The target is an acyl-CoA dehydrogenase-like C-terminal domain-containing protein from Bacteroidota, possibly represented here by a single domain. Its binding site is almost entirely helical, and the binder is a nanobody of 116 residues.

Target sequence: MKGELDLMTPAMAVAYELTGIPEFGNAPSEIYEKHLAYVKNFKKATLMVAGSAAQKLMMSLAKEQEILMGIADMAVWAYTAESLVLRAQKIAAKQGSEAAALPTDMMKTYLVWAADKINFAGKEALMGFAEGDELKMMLMGMKRFTKVDPFNTKEARRRVAQAMIDKGNYTY

Starting nanobody: QLQLVESGGGLVQAGGSLRLSCTASGSPYIMGWFRQGPGKEREFVAYIIVSDGSTYYADSVKGRFTISRDNAKNTLYLQMNSLKSEDTAVYYCAASKGQGLFMAVWGKGTRVTVSS

Modelled complex:
Amino acid sequence: MKGELDLMTPAMAVAYELTGIPEFGNAPSEIYEKHLAYVKNFKKATLMVAGSAAQKLMMSLAKEQEILMGIADMAVWAYTAESLVLRAQKIAAKQGSEAAALPTDMMKTYLVWAADKINFAGKEALMGFAEGDELKMMLMGMKRFTKVDPFNTKEARRRVAQAMIDKGNYTY
Amino acid sequence: QLQLVESGGGLVQAGGSLRLSCTASGSPYIMGWFRQGPGKEREFVAYIIVSDGSTYYADSVKGRFTISRDNAKNTLYLQMNSLKSEDTAVYYCAASKGQGLFMAVWGKGTRVTVSS
Repeated sequence: MKGELDLMTPAMAVAYELTGIPEFGNAPSEIYEKHLAYVKNFKKATLMVAGSAAQKLMMSLAKEQEILMGIADMAVWAYTAESLVLRAQKIAAKQGSEAAALPTDMMKTYLVWAADKINFAGKEALMGFAEGDELKMMLMGMKRFTKVDPFNTKEARRRVAQAMIDKGNYTY
Repeated sequence: QLQLVESGGGLVQAGGSLRLSCTASGSPYIMGWFRQGPGKEREFVAYIIVSDGSTYYADSVKGRFTISRDNAKNTLYLQMNSLKSEDTAVYYCAASKGQGLFMAVWGKGTRVTVSS
């Protein structure tokens, strides 16, 4: 009985080496959970701007169309980012990491773009109603809520374009 | 009704450490520390989002001060290390019940004096 348990570890090491199966086998879920954390932060940025605008402007907020449009844009970009992460995650879970490679490239590329867009729209909205030390606090939060890891979007876009060519979507 | 009470201020030598406390009587969403030095306007020090423990610091205190919260005691802390004479101020605890960063409730403050 214990001899069977003692042999499990060497057999597992050989099986991994022969099959090429990773010892942990969970890298795809970590990528999507990380990007869902970015999306959660994009939503925090949006709620901070909306909540602070409501606190400062109260009934006057209804007249501030530029601020309202900025908040709406942030919300749309956060929602789109979430949709892309969830779709790539679903493909990876149902069809494997190779099938999800292109959707994952598109997801990562979009979130880099969305982080910058949400950051800019949030800062413009904040400067429209906040000043002094409160503005400094909010700009600090904005920076943190829109931080994403570096990613080579140039090469990801090239991989997406090549896949479209291979499928014949770009026939001359 | 949300009320905030600070404690822990005092006299400390430069390079020393001090820990401030702030007990809340309600359920704030965001809590923070602010300070007002002699002849200066009140300035932000640090804030924490209660629901997930995320912390944010002014550049002047980053790496030296640590904001934290004991959820069970509903108490906010500010651990101040490597204190400088520039840290001399009245320190205020503040809170917001909403997700915005305009603070609705303020404590009376606790004085910190850093001597050379």

One stretch of the site runs from target K40 to K56 and another from F129 to F145. Together they present methionines and phenylalanines among charged and polar side chains. Numbering is sequential along each chain and follows no antibody scheme. All structures and effects on binding are computed, so they are presumably reasonable estimates but are not measurements.

Trial 1 swaps I to V at position 49 and F to L at position 102 of the nanobody. I49 rests on target F145, while F102 lies against target S52, Q55, K56, F129, A130, E134 and M138, with a backbone hydrogen bond to Q55. The pair is predicted to diminish binding greatly, and no reliable pose emerges. Both side chains shrink, so lost packing is a plausible cause.

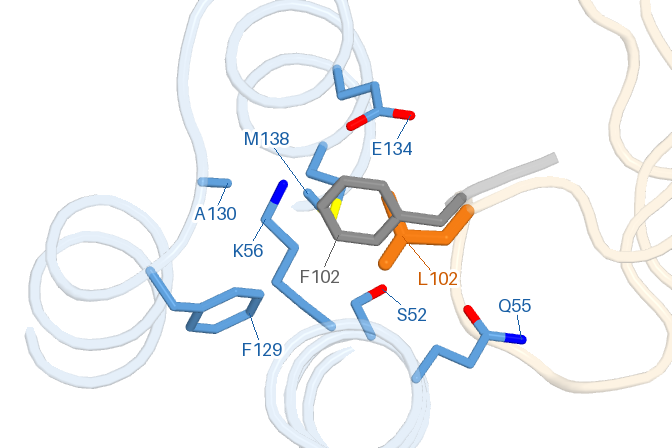
F to L at position 102 beside target Q55, F129 and M138, with the old side chain gray, the new one orange and target residues blue. Each close-up shows one of several predicted models, with close polar atoms joined by dashes; the description keeps to bonds found in a majority of the models.

Trial 2 combines G to T at position 98, which grazes target Q55, with F to E at the extensively packed position 102. Predicted binding diminishes sharply relative to the start, leaving no dependable contacts. A carboxylate would probably be ill suited to the neighborhood of target F129 and the acidic E134, though the threonine may contribute.

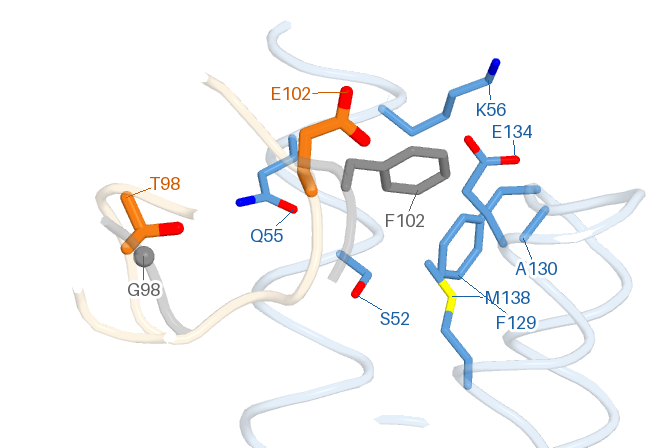
F to E at position 102 and G to T at position 98, overlaid on the earlier pose near target Q55, F129 and E134.

In trial 3, the swaps are G to R at position 98 and G to E at position 100. Both glycines brush target Q55, and G100 also skims M48, G51 and S52. This is expected to diminish binding severely, and the nanobody cannot be placed with confidence. Long side chains may crowd the helix or disturb a loop shape that depends on glycine.

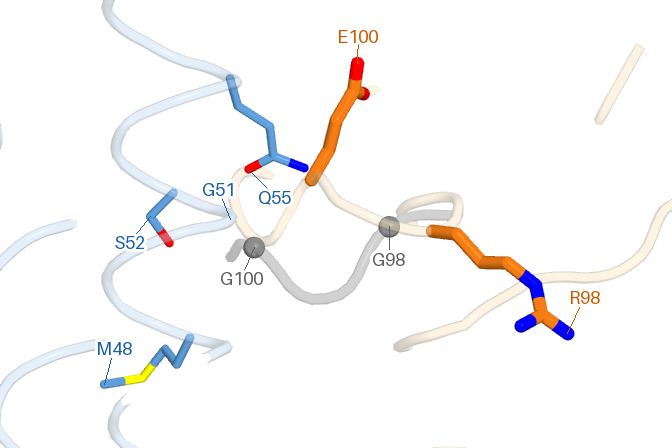
G to E at position 100 and G to R at position 98, superposed on the earlier pose by target M48, G51, S52 and Q55.

Trial 4 pairs G to I at position 100, close to target G51, with F to L at position 102, whose ring meets target F129 and M138. Modelled binding is greatly diminished, with no convincing complex. Added bulk near the helix and loss of the ring could each be responsible.

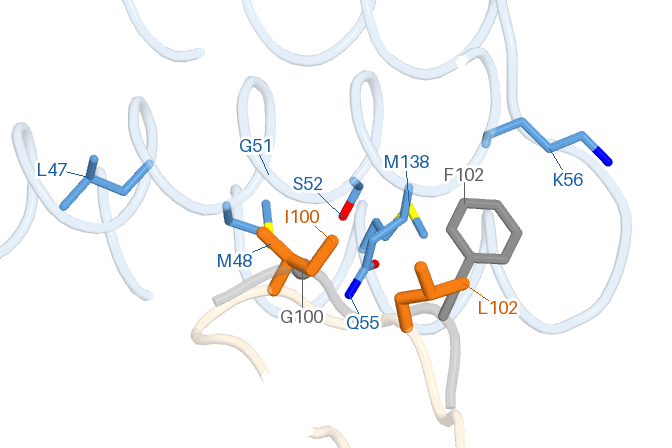
F to L at position 102 and G to I at position 100, set on the earlier pose near target G51, Q55 and M138.

Trial 5 makes Q to D at position 99, which leans on target L47, and G to I at position 100, which lightly meets the same helix. These swaps are predicted to diminish binding heavily, so the start remains the best design so far. The pose is unresolved, but isoleucine may lack room, and aspartate is an unlikely partner for leucine.

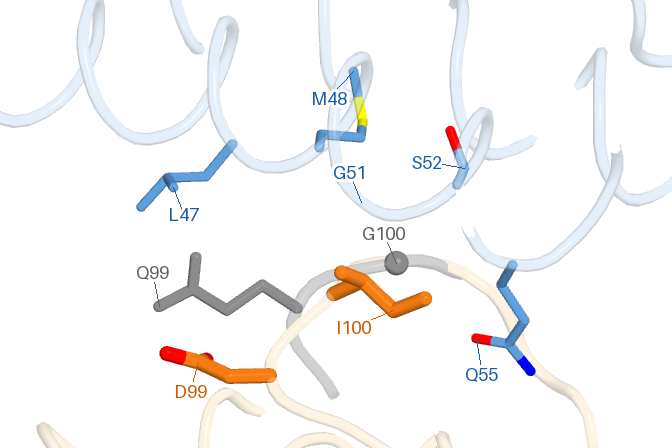
G to I at position 100 and Q to D at position 99, with target L47, G51 and S52.

Trial 6 introduces L to H at position 101 and F to Y at position 102. L101 nestles among target M48, M137 and M138 and makes a backbone hydrogen bond to S52, while F102 spans both stretches of the site. The pair is predicted to boost binding and is carried forward in the best design so far.

H101 keeps the leucine's contacts and adds a backbone hydrogen bond to target Q55. Y102 retains the phenylalanine's partners except A130. Elsewhere, binder F34 gains contact with target D133, and binder S96 loses its hydrogen bond to Q55. Rings bearing polar groups may suit this mixed surface, although neither swap can be credited alone.

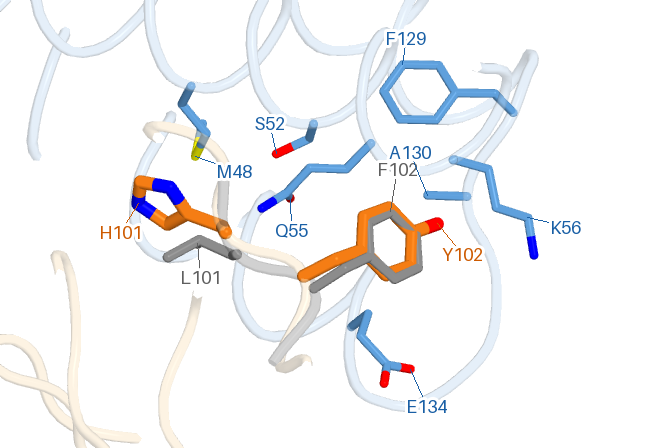
F to Y at position 102 and L to H at position 101, among target M48, S52, Q55 and F129.

From this new background, trial 7 swaps Y to D at position 56 and Y to N at position 102. The former tyrosine lies on target R144 and F145, and the latter reaches from Q55 to F129. Binding is predicted to diminish steeply, and no credible pose remains. Short polar residues probably cannot replace the packing of the rings.

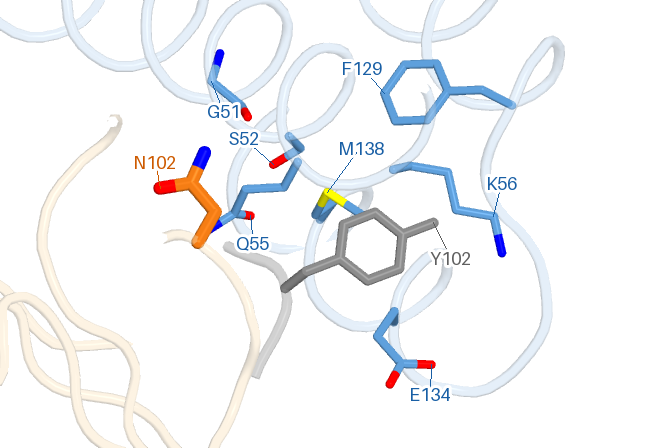
Y to N at position 102, overlaid on the earlier pose beside target Q55, F129 and M138.

Trial 8 changes Y to L at position 29, in glancing contact with target L47, and Y to R at position 102, whose partners include target K56 and F129. The variant has greatly diminished predicted binding and no settled placement. Arginine might pair with target E134, but it would also bring positive charge near K56 and remove an aromatic ring.

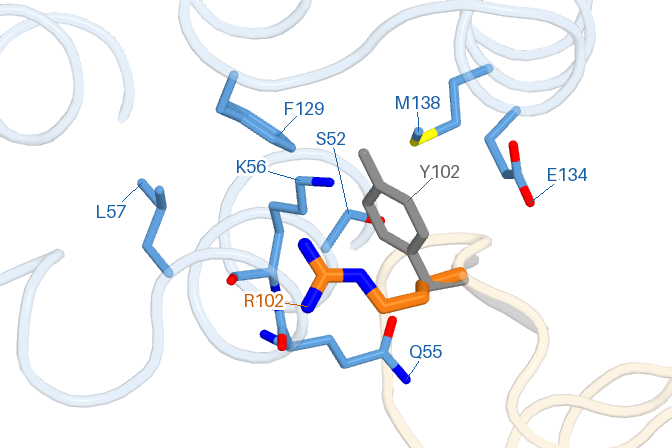
Y to R at position 102, placed on the earlier pose near target K56, F129 and E134.

Trial 9 joins G to F at position 100, now skirting target G51, S52 and Q55, to Y to F at position 102, which contacts target F129. Together they are predicted to diminish binding drastically, without yielding a trustworthy interface. Because the start accommodates F102, the bulk at position 100 is the likelier cause.

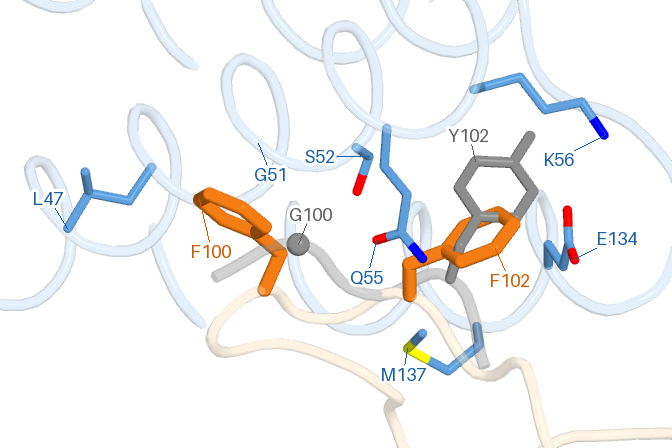
Y to F at position 102 and G to F at position 100, with target G51, S52 and Q55.

In trial 10, Y to W at position 47 accompanies D to W at position 52. Binder Y47 sits against target M137, and binder D52 forms salt bridges with target K40 and K44. Computed binding diminishes by a wide margin, and the new contacts cannot be assigned. The lost charge pairing, the size of the tryptophans, or both may be responsible.

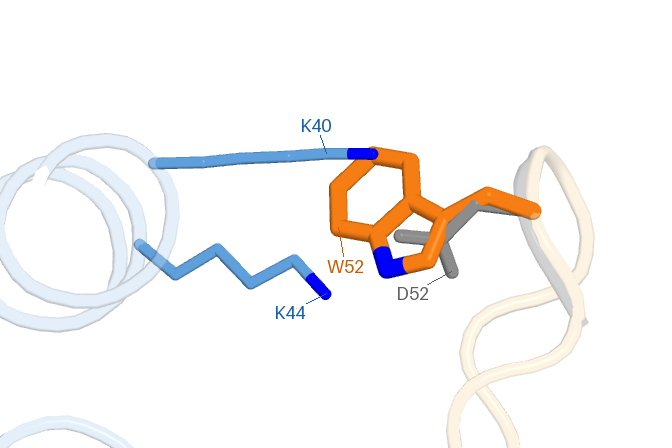
D to W at position 52, superposed on the earlier pose beside target K40 and K44.

Trial 11 swaps Y to K at position 29 and I to A at position 30, residues that only graze target L47 and M137, respectively. The change is predicted to diminish binding greatly, with no reliable pose. Such faint contacts do not explain the result, and an effect on the nanobody's own loop structure is one possibility.

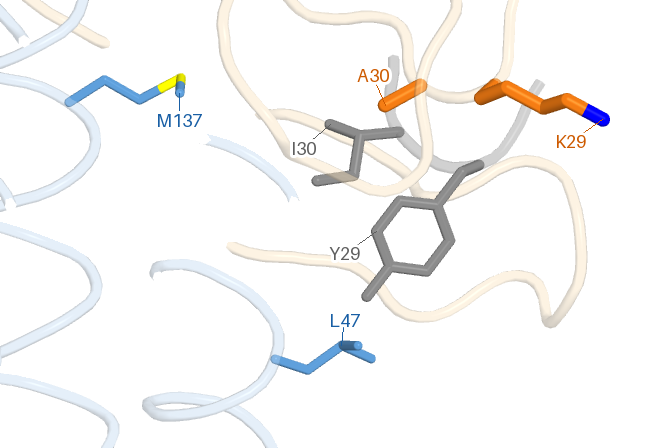
Y to K at position 29 and I to A at position 30, with target L47 and M137.

Trial 12 makes D to E at position 52, the partner of target K40 and K44, and Y to R at position 56, which covers target R144 and F145. Predicted binding is sharply diminished, and the docking is uncertain. Arginine may be repelled by R144, while glutamate keeps the negative charge but could misplace it.

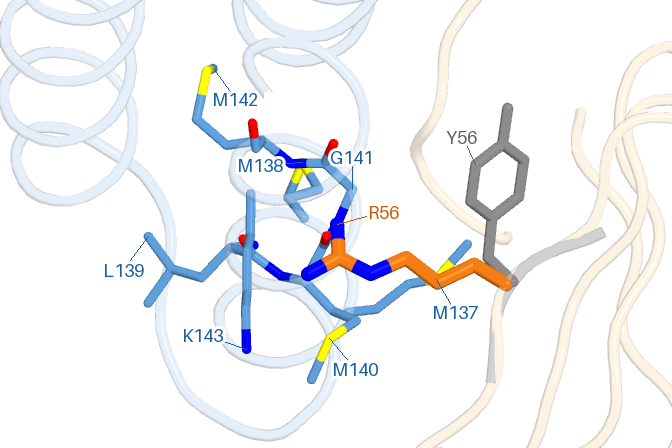
Y to R at position 56, overlaid on the earlier pose near target M140, G141 and K143.

Trial 13 combines G to I at position 100, lightly touching target G51, S52 and Q55, with Y to F at position 102, seated against target F129 and M138. This too is expected to diminish binding severely, and no clear pose forms. As in trial 9, replacement of the glycine is the stronger suspect.

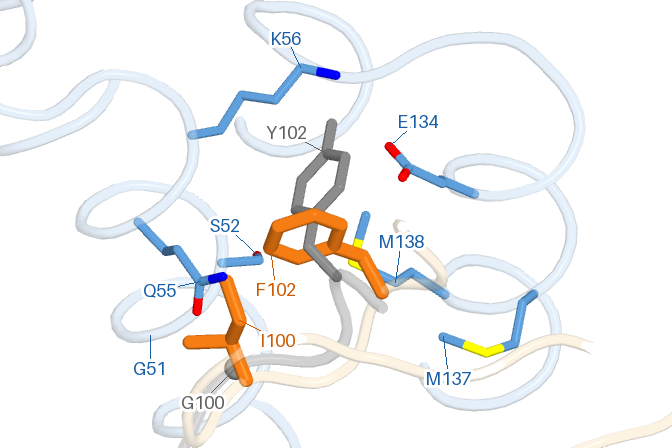
Y to F at position 102 and G to I at position 100, beside target G51, Q55 and M138.

Trial 14 brings Y to I at position 56 and Q to S at position 99. The tyrosine contacts target R144 and F145, and the glutamine contacts target L47. The swaps are predicted to boost binding, and both join the best design so far.

I56 keeps the tyrosine's partners and also reaches target M140 and G141, whereas S99 merely brushes L47 and G51. Binder F44 picks up contact with target M140, and binder H101 loses contact with M137. A compact, branched side chain may fit this helix more closely than tyrosine, but the serine's share is not isolated.

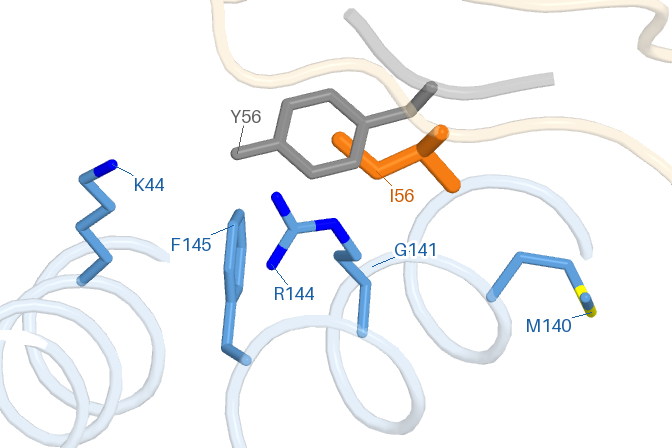
Y to I at position 56, with target M140, G141, R144 and F145.

Trial 15 swaps D to S at position 52 and H to F at position 101. Here D52 forms a salt bridge with target K44, and H101 lies against target M48, M138 and F145. Binding is predicted to stay about the same, so neither swap is kept. The serine hydrogen bonds to K44, the phenylalanine adds M137 to the histidine's contacts, and binder Y47 gains a hydrogen bond to the backbone of M137. These additions may offset the lost salt bridge, or both swaps may be nearly neutral.

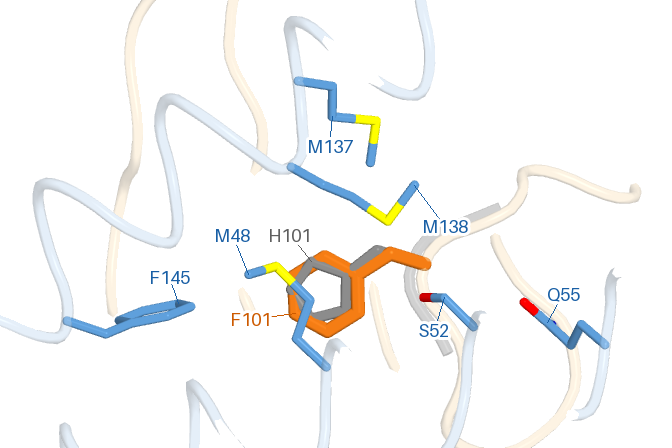
H to F at position 101, among target M48, M137, M138 and F145.

The best design overall comes from trial 14 and carries I56, S99, H101 and Y102. Together these are predicted to boost binding greatly over the start, with moderate confidence in the interface.

Final nanobody: QLQLVESGGGLVQAGGSLRLSCTASGSPYIMGWFRQGPGKEREFVAYIIVSDGSTIYADSVKGRFTISRDNAKNTLYLQMNSLKSEDTAVYYCAASKGSGHYMAVWGKGTRVTVSS

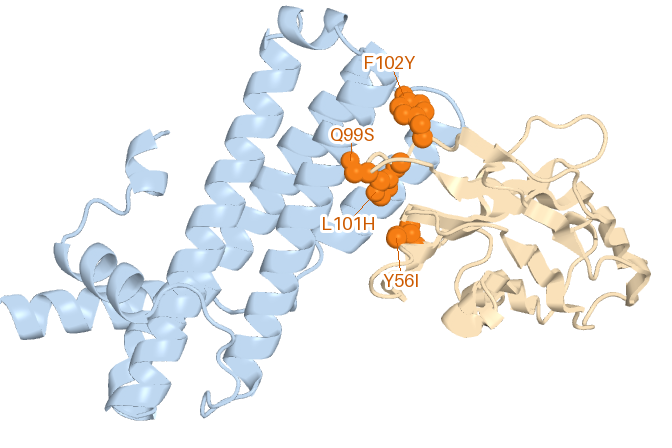
The whole final complex, with the target pale blue, the binder pale orange and side chains that differ from the start as orange spheres.

Against this target, the predictions favor a binder with an aromatic ring at position 102, spanning both stretches of the site, and histidine or phenylalanine at position 101 against the target's methionines. Both positions make backbone hydrogen bonds to target Q55. Position 56 is best served by an uncharged, hydrophobic side chain such as isoleucine, while binder F34, F44, Y47 and M103 cover target M137 and binder I49 meets F145. Polar contacts complete the modelled interface: binder D52 and S54 engage target K44, binder R42 pairs with D133 and E134, and binder T55 makes a backbone hydrogen bond to R144.

The predictions also favor keeping the binder's glycines at position 100 and, on thinner evidence, position 98, along with Y29 and I30. They disfavor nonaromatic residues at position 102, charge at position 56 and side chains larger than aspartate at position 52. Since every trial changes two residues, each of these preferences remains an inference.